Reshaping a minibinder for the NinB protein

The target is the NinB protein from an unclassified member of the Caudoviricetes.

Target sequence: MNDYKLNSETILGFMGLVNTLDLDQKSYRVKITEWRDKRSLSQNNLYWMWLNEISNQIEQRLKQCHDAETLHEYMKMQFCPQQEVAIGSNKASVKFRSTSKLQAGEMHHYLTKIEQWAIERGFKLTVPIDSQYAELAREQER

Starting binder: SKISEEDRREFREIAEELFKIMPPEEAKKHSDYYEPQFKKARGSSPRKFLLHFVLLALEMERYSPELFEKFIEFRDRILQ

Predicted structure:
């Protein structure tokens, strides 16, 4: 696997590697994608862990069954970004909600809103230090 | 047993009082979200009915101890 972590500190080393290529005799395919370290807990896995933790605490606090799917629909109503779409030739707008279409930054923001919501209501949430959520939060605090 | 139409109406009145004291944008979001839930809850058992609405109880507790007490009394009565 030919991975190279390219950033402002490594660019000169990268150009050095490019200069070792046989560009006179060969053409090369280059793919550049955003660098992500492998993580033990994705944003989606953390999300559903939190929904289950909140559901369990609701059951203990109010003595009523509750489930993570109901919380999922509620959280989408509260915090999921919405997009207005015109239908027809100027008649109406329709809002769409979709967590499956959130990019990592949007999903992070969604999770921060849910964490705040939970804190305000006295729920305790687990944030593993090696999760993507915790990593992104540390990056924002720099 | 099934939740009666009178019980559904009573709970709806409690919820509408909550929506009057919430900030208007928040109240509208919750009202729009819960309107289909009220329709789906018709003919439900008391436990299924309460499953739809336990998150409103959390908001009642935040905004009005009086409404939260009404919710608790309602819950206890329909679960008898």

Nothing here was measured: all structures and binding effects are computational predictions.

What happens to binding with V to Y at position 54 of the binder? Result: it is predicted to go down. On binder helix 3, V54 nestles against target I58, L62, Q64 and H66. Tyrosine trades L62 and Q64 for T70, and nearby binder residues lose contacts too, suggesting the ring is too bulky. The starting binder remains the working design.

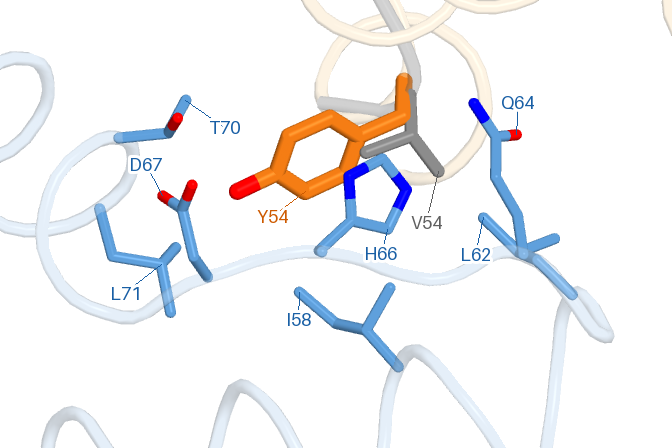
V to Y at position 54 near target I58, L62, Q64 and H66, with the old side chain gray, the new one orange and target residues blue. Only one of the repeated predictions is pictured each time, with dashes for its possible hydrogen bonds; the discussion ignores those that don't recur across predictions.

Is binding diminished by F to Y at position 71? Result: no, it is predicted to be enhanced. On helix 4, phenylalanine only grazes target Q64, whereas tyrosine rests against it and forms a hydrogen bond. The added hydroxyl probably explains the gain, despite some lost packing at binder L50 and V54. The working design takes on Y71.

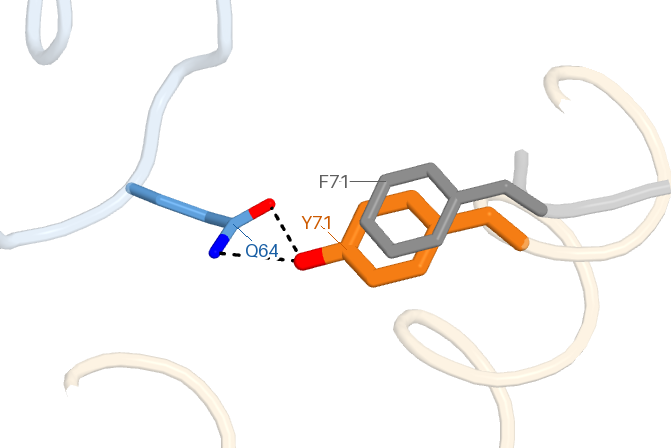
F to Y at position 71, beside target Q64.

Is a variant with H to W at position 30 and R to D at position 62 likely to gain or lose affinity? Result: it is predicted to lose a great deal. H30, on helix 2, hydrogen-bonds to target Y74, while R62, on helix 3, lies against target R121. The variant has no reliably modelled placement, so its contacts cannot be read, and neither substitution can be singled out. Both are dropped.

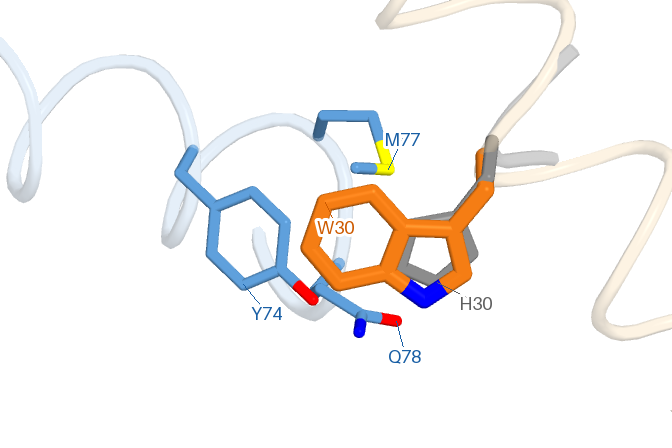
H to W at position 30, overlaid on the working design's pose near target Y74, M77 and Q78.

Does Y to Q at position 71 hurt binding? Result: yes, badly, according to the prediction. Glutamine can form hydrogen bonds, yet it makes no lasting contact with the target, and the link to Q64 disappears. The position seems to need a rigid ring to hold the polar group in place. Y71 stays.

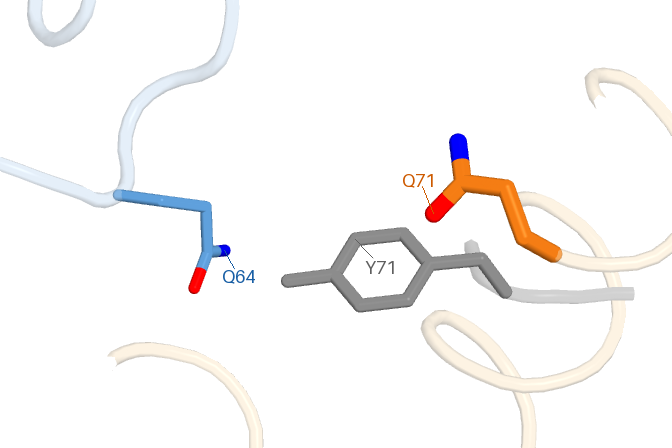
Y to Q at position 71, with target Q64.

What happens to binding with V to M at position 54? Result: it likely goes down. Valine now touches target Q64 and H66, and methionine adds I58 and L62, so the contacts alone do not explain the decline. Since tyrosine also fares worse, a compact side chain may simply fit best. V54 stays.

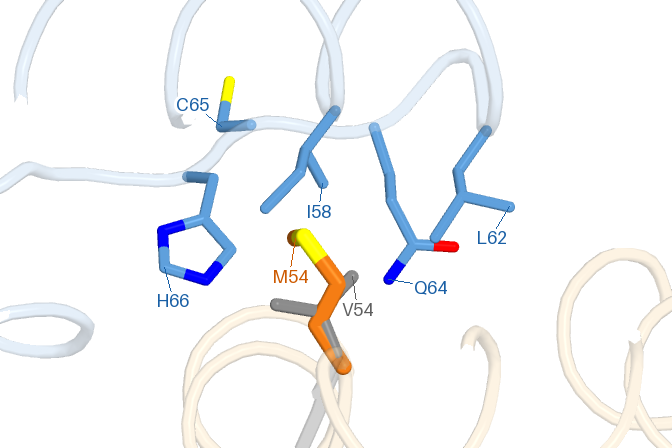
V to M at position 54, among target I58, L62, Q64 and H66.

Is binding diminished by R to W at position 75? Result: yes, the predicted loss is large. From helix 4, arginine hydrogen-bonds to the backbone of target L62 and lies along Q64. Tryptophan loses that bond and just brushes Q64, suggesting that a long, flexible donor suits this spot better than a broad ring. R75 stays.

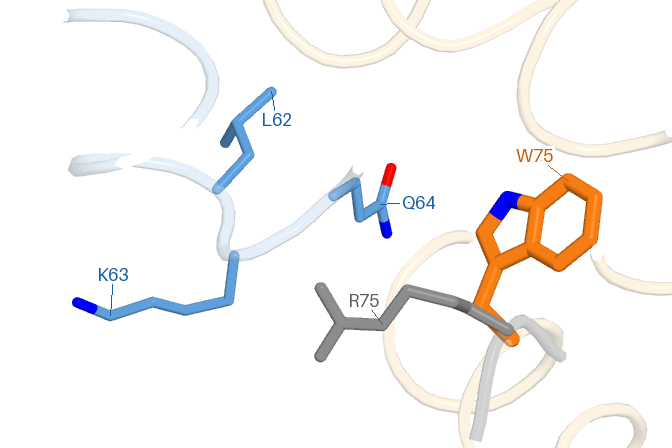
R to W at position 75, near target L62, K63 and Q64.

Is H to Y at position 30 likely to gain or lose affinity? Result: it is expected to lose affinity. Tyrosine keeps histidine's hydrogen bond and packing with target Y74. However, binder K29 lets go of target M77 and Q78, and binder L55 loses target H66, so the larger ring may be displacing its neighbors. H30 stays.

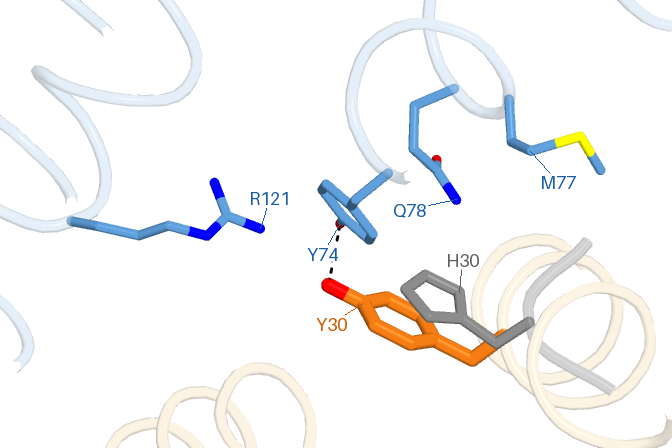
H to Y at position 30, near target Y74, M77, Q78 and R121.

Does R to Y at position 62 hurt binding? Result: no, it is predicted to help. Arginine puts a positive charge close to the positive R121 of the target. Tyrosine lies against both R121 and E120, plausibly keeping the packing while removing the repulsion. Elsewhere, binder H30 gains target M77 and Q78, though some packing around target Q64 and H66 is lost. Y62 joins the working design.

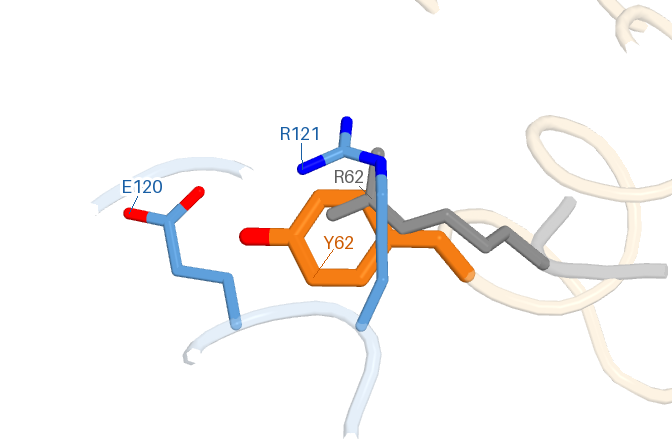
R to Y at position 62, beside target E120 and R121.

What happens to binding with R to E at position 47 and L to I at position 55? Result: it likely stays put. Both sit on helix 3. Arginine only skims target Q64, and glutamate makes no persistent contact. Isoleucine keeps leucine's contacts with target H66, L71 and Y74 and adds T70. The pair appears tolerated, but neither substitution is kept.

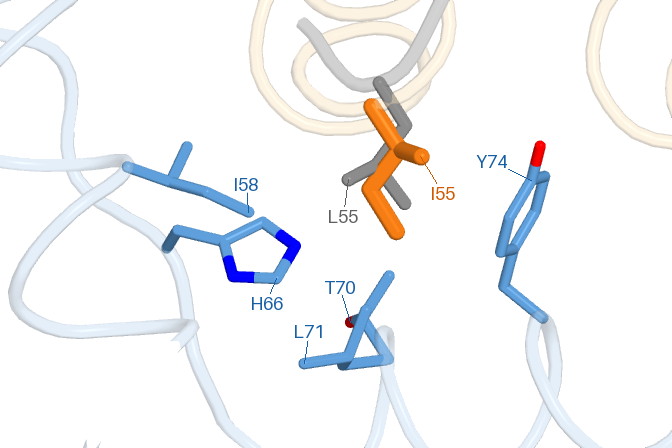
L to I at position 55, near target H66, T70, L71 and Y74.

Is binding diminished by K to A at position 20? Result: no, it is predicted to be about the same. Neither side chain engages the target from this spot on helix 1, which probably explains the indifference. The working design keeps K20.

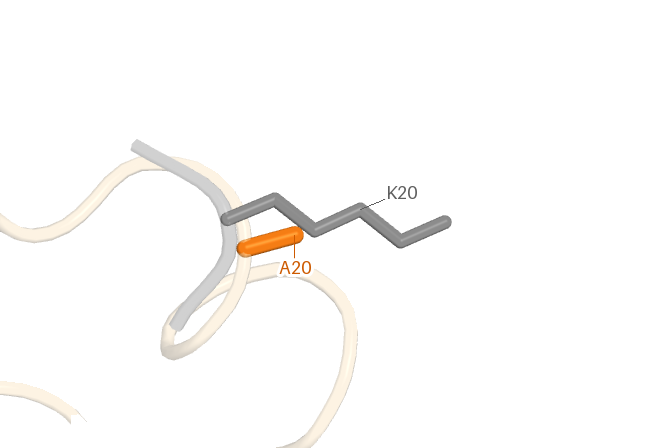
K to A at position 20, with no target residue close enough to draw.

Is a variant with L to I at position 50 and A to K at position 57 likely to gain or lose affinity? Result: it is predicted to lose affinity. Before and after, these helix 3 positions make only glancing contact with target Q64 and L62, respectively. Binder L51 loses target C65 and binder F68 loses target L62, hinting at an indirect disturbance that cannot be pinned on either substitution. Both are dropped.

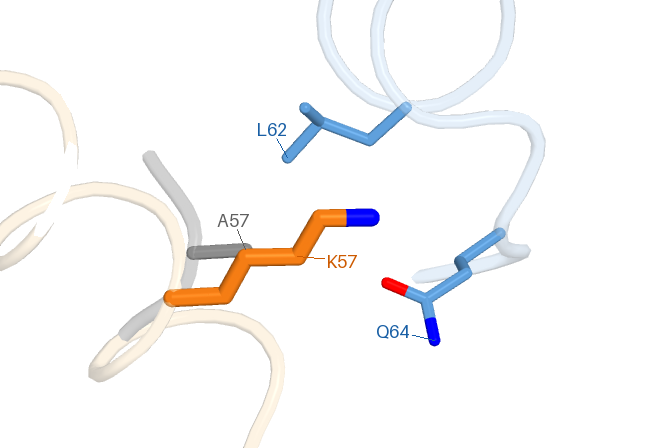
A to K at position 57, near target L62 and Q64.

Does Q to M at position 37 hurt binding? Result: no, predicted binding is essentially unchanged. Neither residue keeps contact with the target from this part of helix 2, so the greasier side chain seems to have nothing to gain. Q37 stays.

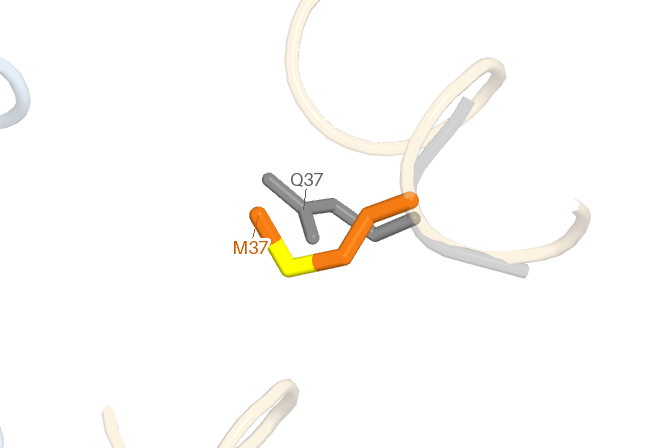
Q to M at position 37, with no target residue within drawing range.

What happens to binding with L to N at position 51 and L to V at position 55? Result: it likely goes up. L51 lies along the target loop from Q64 to H66, with its backbone hydrogen-bonded to H66. Asparagine gives up packing against H66 but keeps that bond and adds one to the backbone of C65. The smaller valine retains target H66 and Y74 while releasing L71, and binder Y33 and Y34 make new contacts with Y74. A polar side chain plausibly suits the loop's backbone, but the credit belongs to the pair. Both enter the working design.

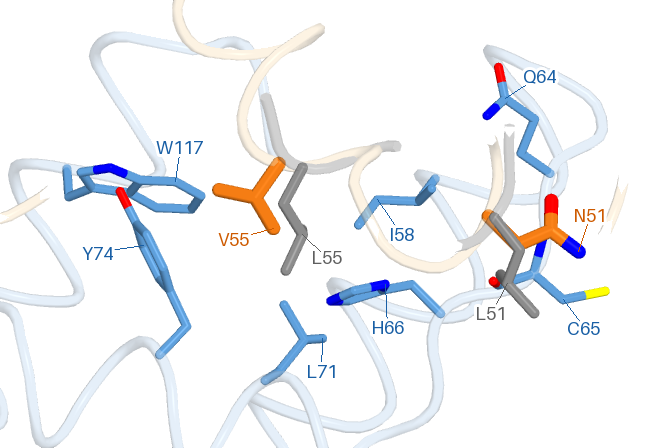
L to N at position 51 and L to V at position 55, near target Q64, C65, H66, L71 and Y74.

Is binding diminished by E to D at position 61? Result: no, it is expected to be undiminished. Both acids form a salt bridge from helix 3 to target R61, so charge seems to matter more than length. E61 stays.

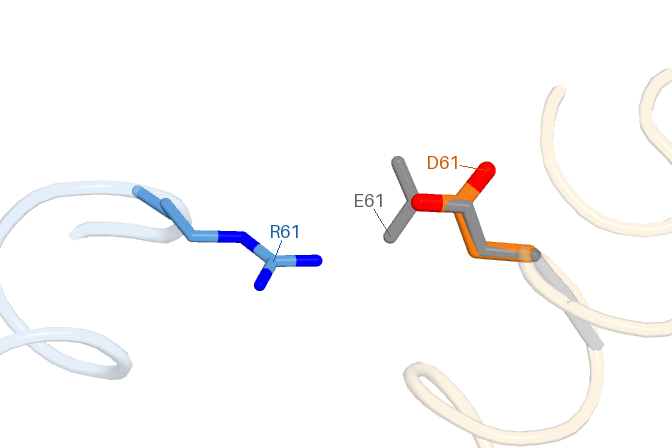
E to D at position 61, facing target R61.

Is Y to F at position 33 likely to gain or lose affinity? Result: likely neither; predicted affinity holds. Phenylalanine gives up a hydrogen bond to the backbone of target Y74, but still sits against Y74 and M77 and also touches E73. The ring appears to do most of the work at this helix 2 position. Y33 stays.

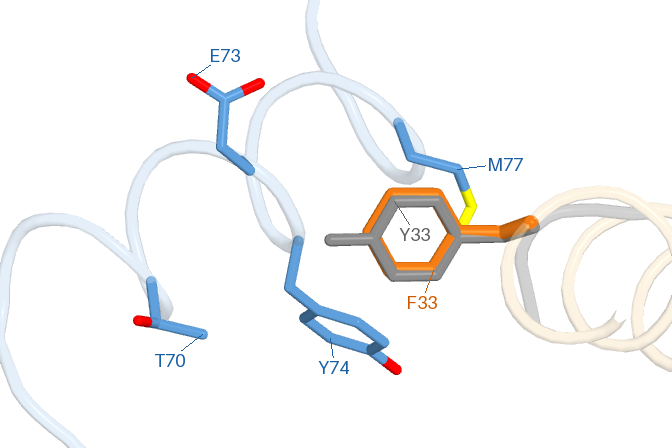
Y to F at position 33, near target T70, E73, Y74 and M77.

Does Y to F at position 33 together with Y to K at position 62 hurt binding? Result: yes, it is predicted to hurt. F33 makes the same contacts as it does alone, where it is neutral, which points to the lysine. By now Y62 hydrogen-bonds to target E120 as well as lying against E120 and R121. Lysine forms a salt bridge with E120, but returns a positive charge to the neighborhood of R121, and binder E61 loses its bridge to target R61. Those costs probably outweigh the new pairing, and neither substitution is kept.

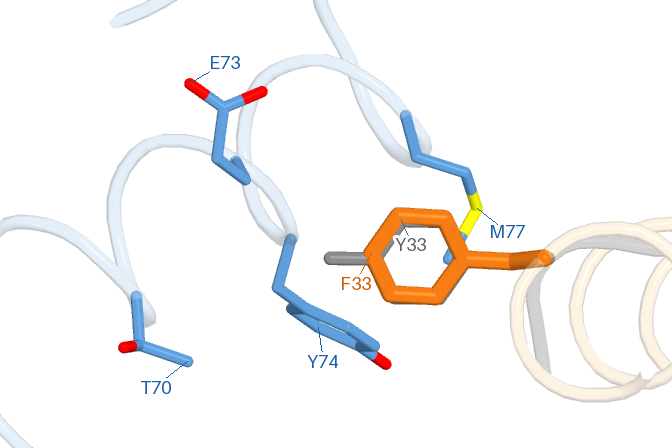
Y to F at position 33 in the paired variant, with target T70, E73, Y74 and M77.

The best design overall carries N51, V55, Y62 and Y71. It is predicted to bind far better than the starting binder, with a confidently modelled interface.

Final binder: SKISEEDRREFREIAEELFKIMPPEEAKKHSDYYEPQFKKARGSSPRKFLNHFVVLALEMEYYSPELFEKYIEFRDRILQ

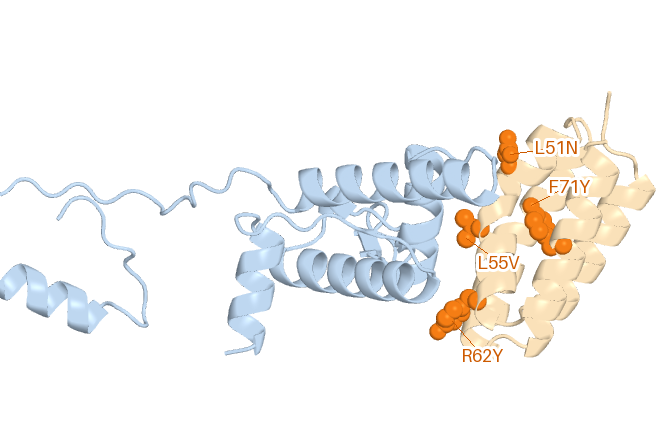
The final complex, with the target pale blue, the binder pale orange and the side chains that differ from the start as orange spheres.

What does this target want? Along its loop from K63 to H66 and the adjoining L62, the predictions favor well-placed hydrogen-bonding groups: binder Y71, R75 and N51, the last tested only together with V55. Beside them, binder positions 54, 55 and 58 supply hydrophobic packing, with compact valine preferred at 54. Around target Y74, histidine is favored at binder position 30, and either tyrosine or phenylalanine serves at 33. The target's R61 and R121 pair with acids at binder positions 61 and 59, while a neutral tyrosine at 62 covers target E120 and R121.

The predictions argue against a positive charge at binder position 62, bulkier residues at 30 or 54, glutamine at 71 and tryptophan at 75. The substitutions at 20 and 37, which do not engage the target, offer no predicted gain.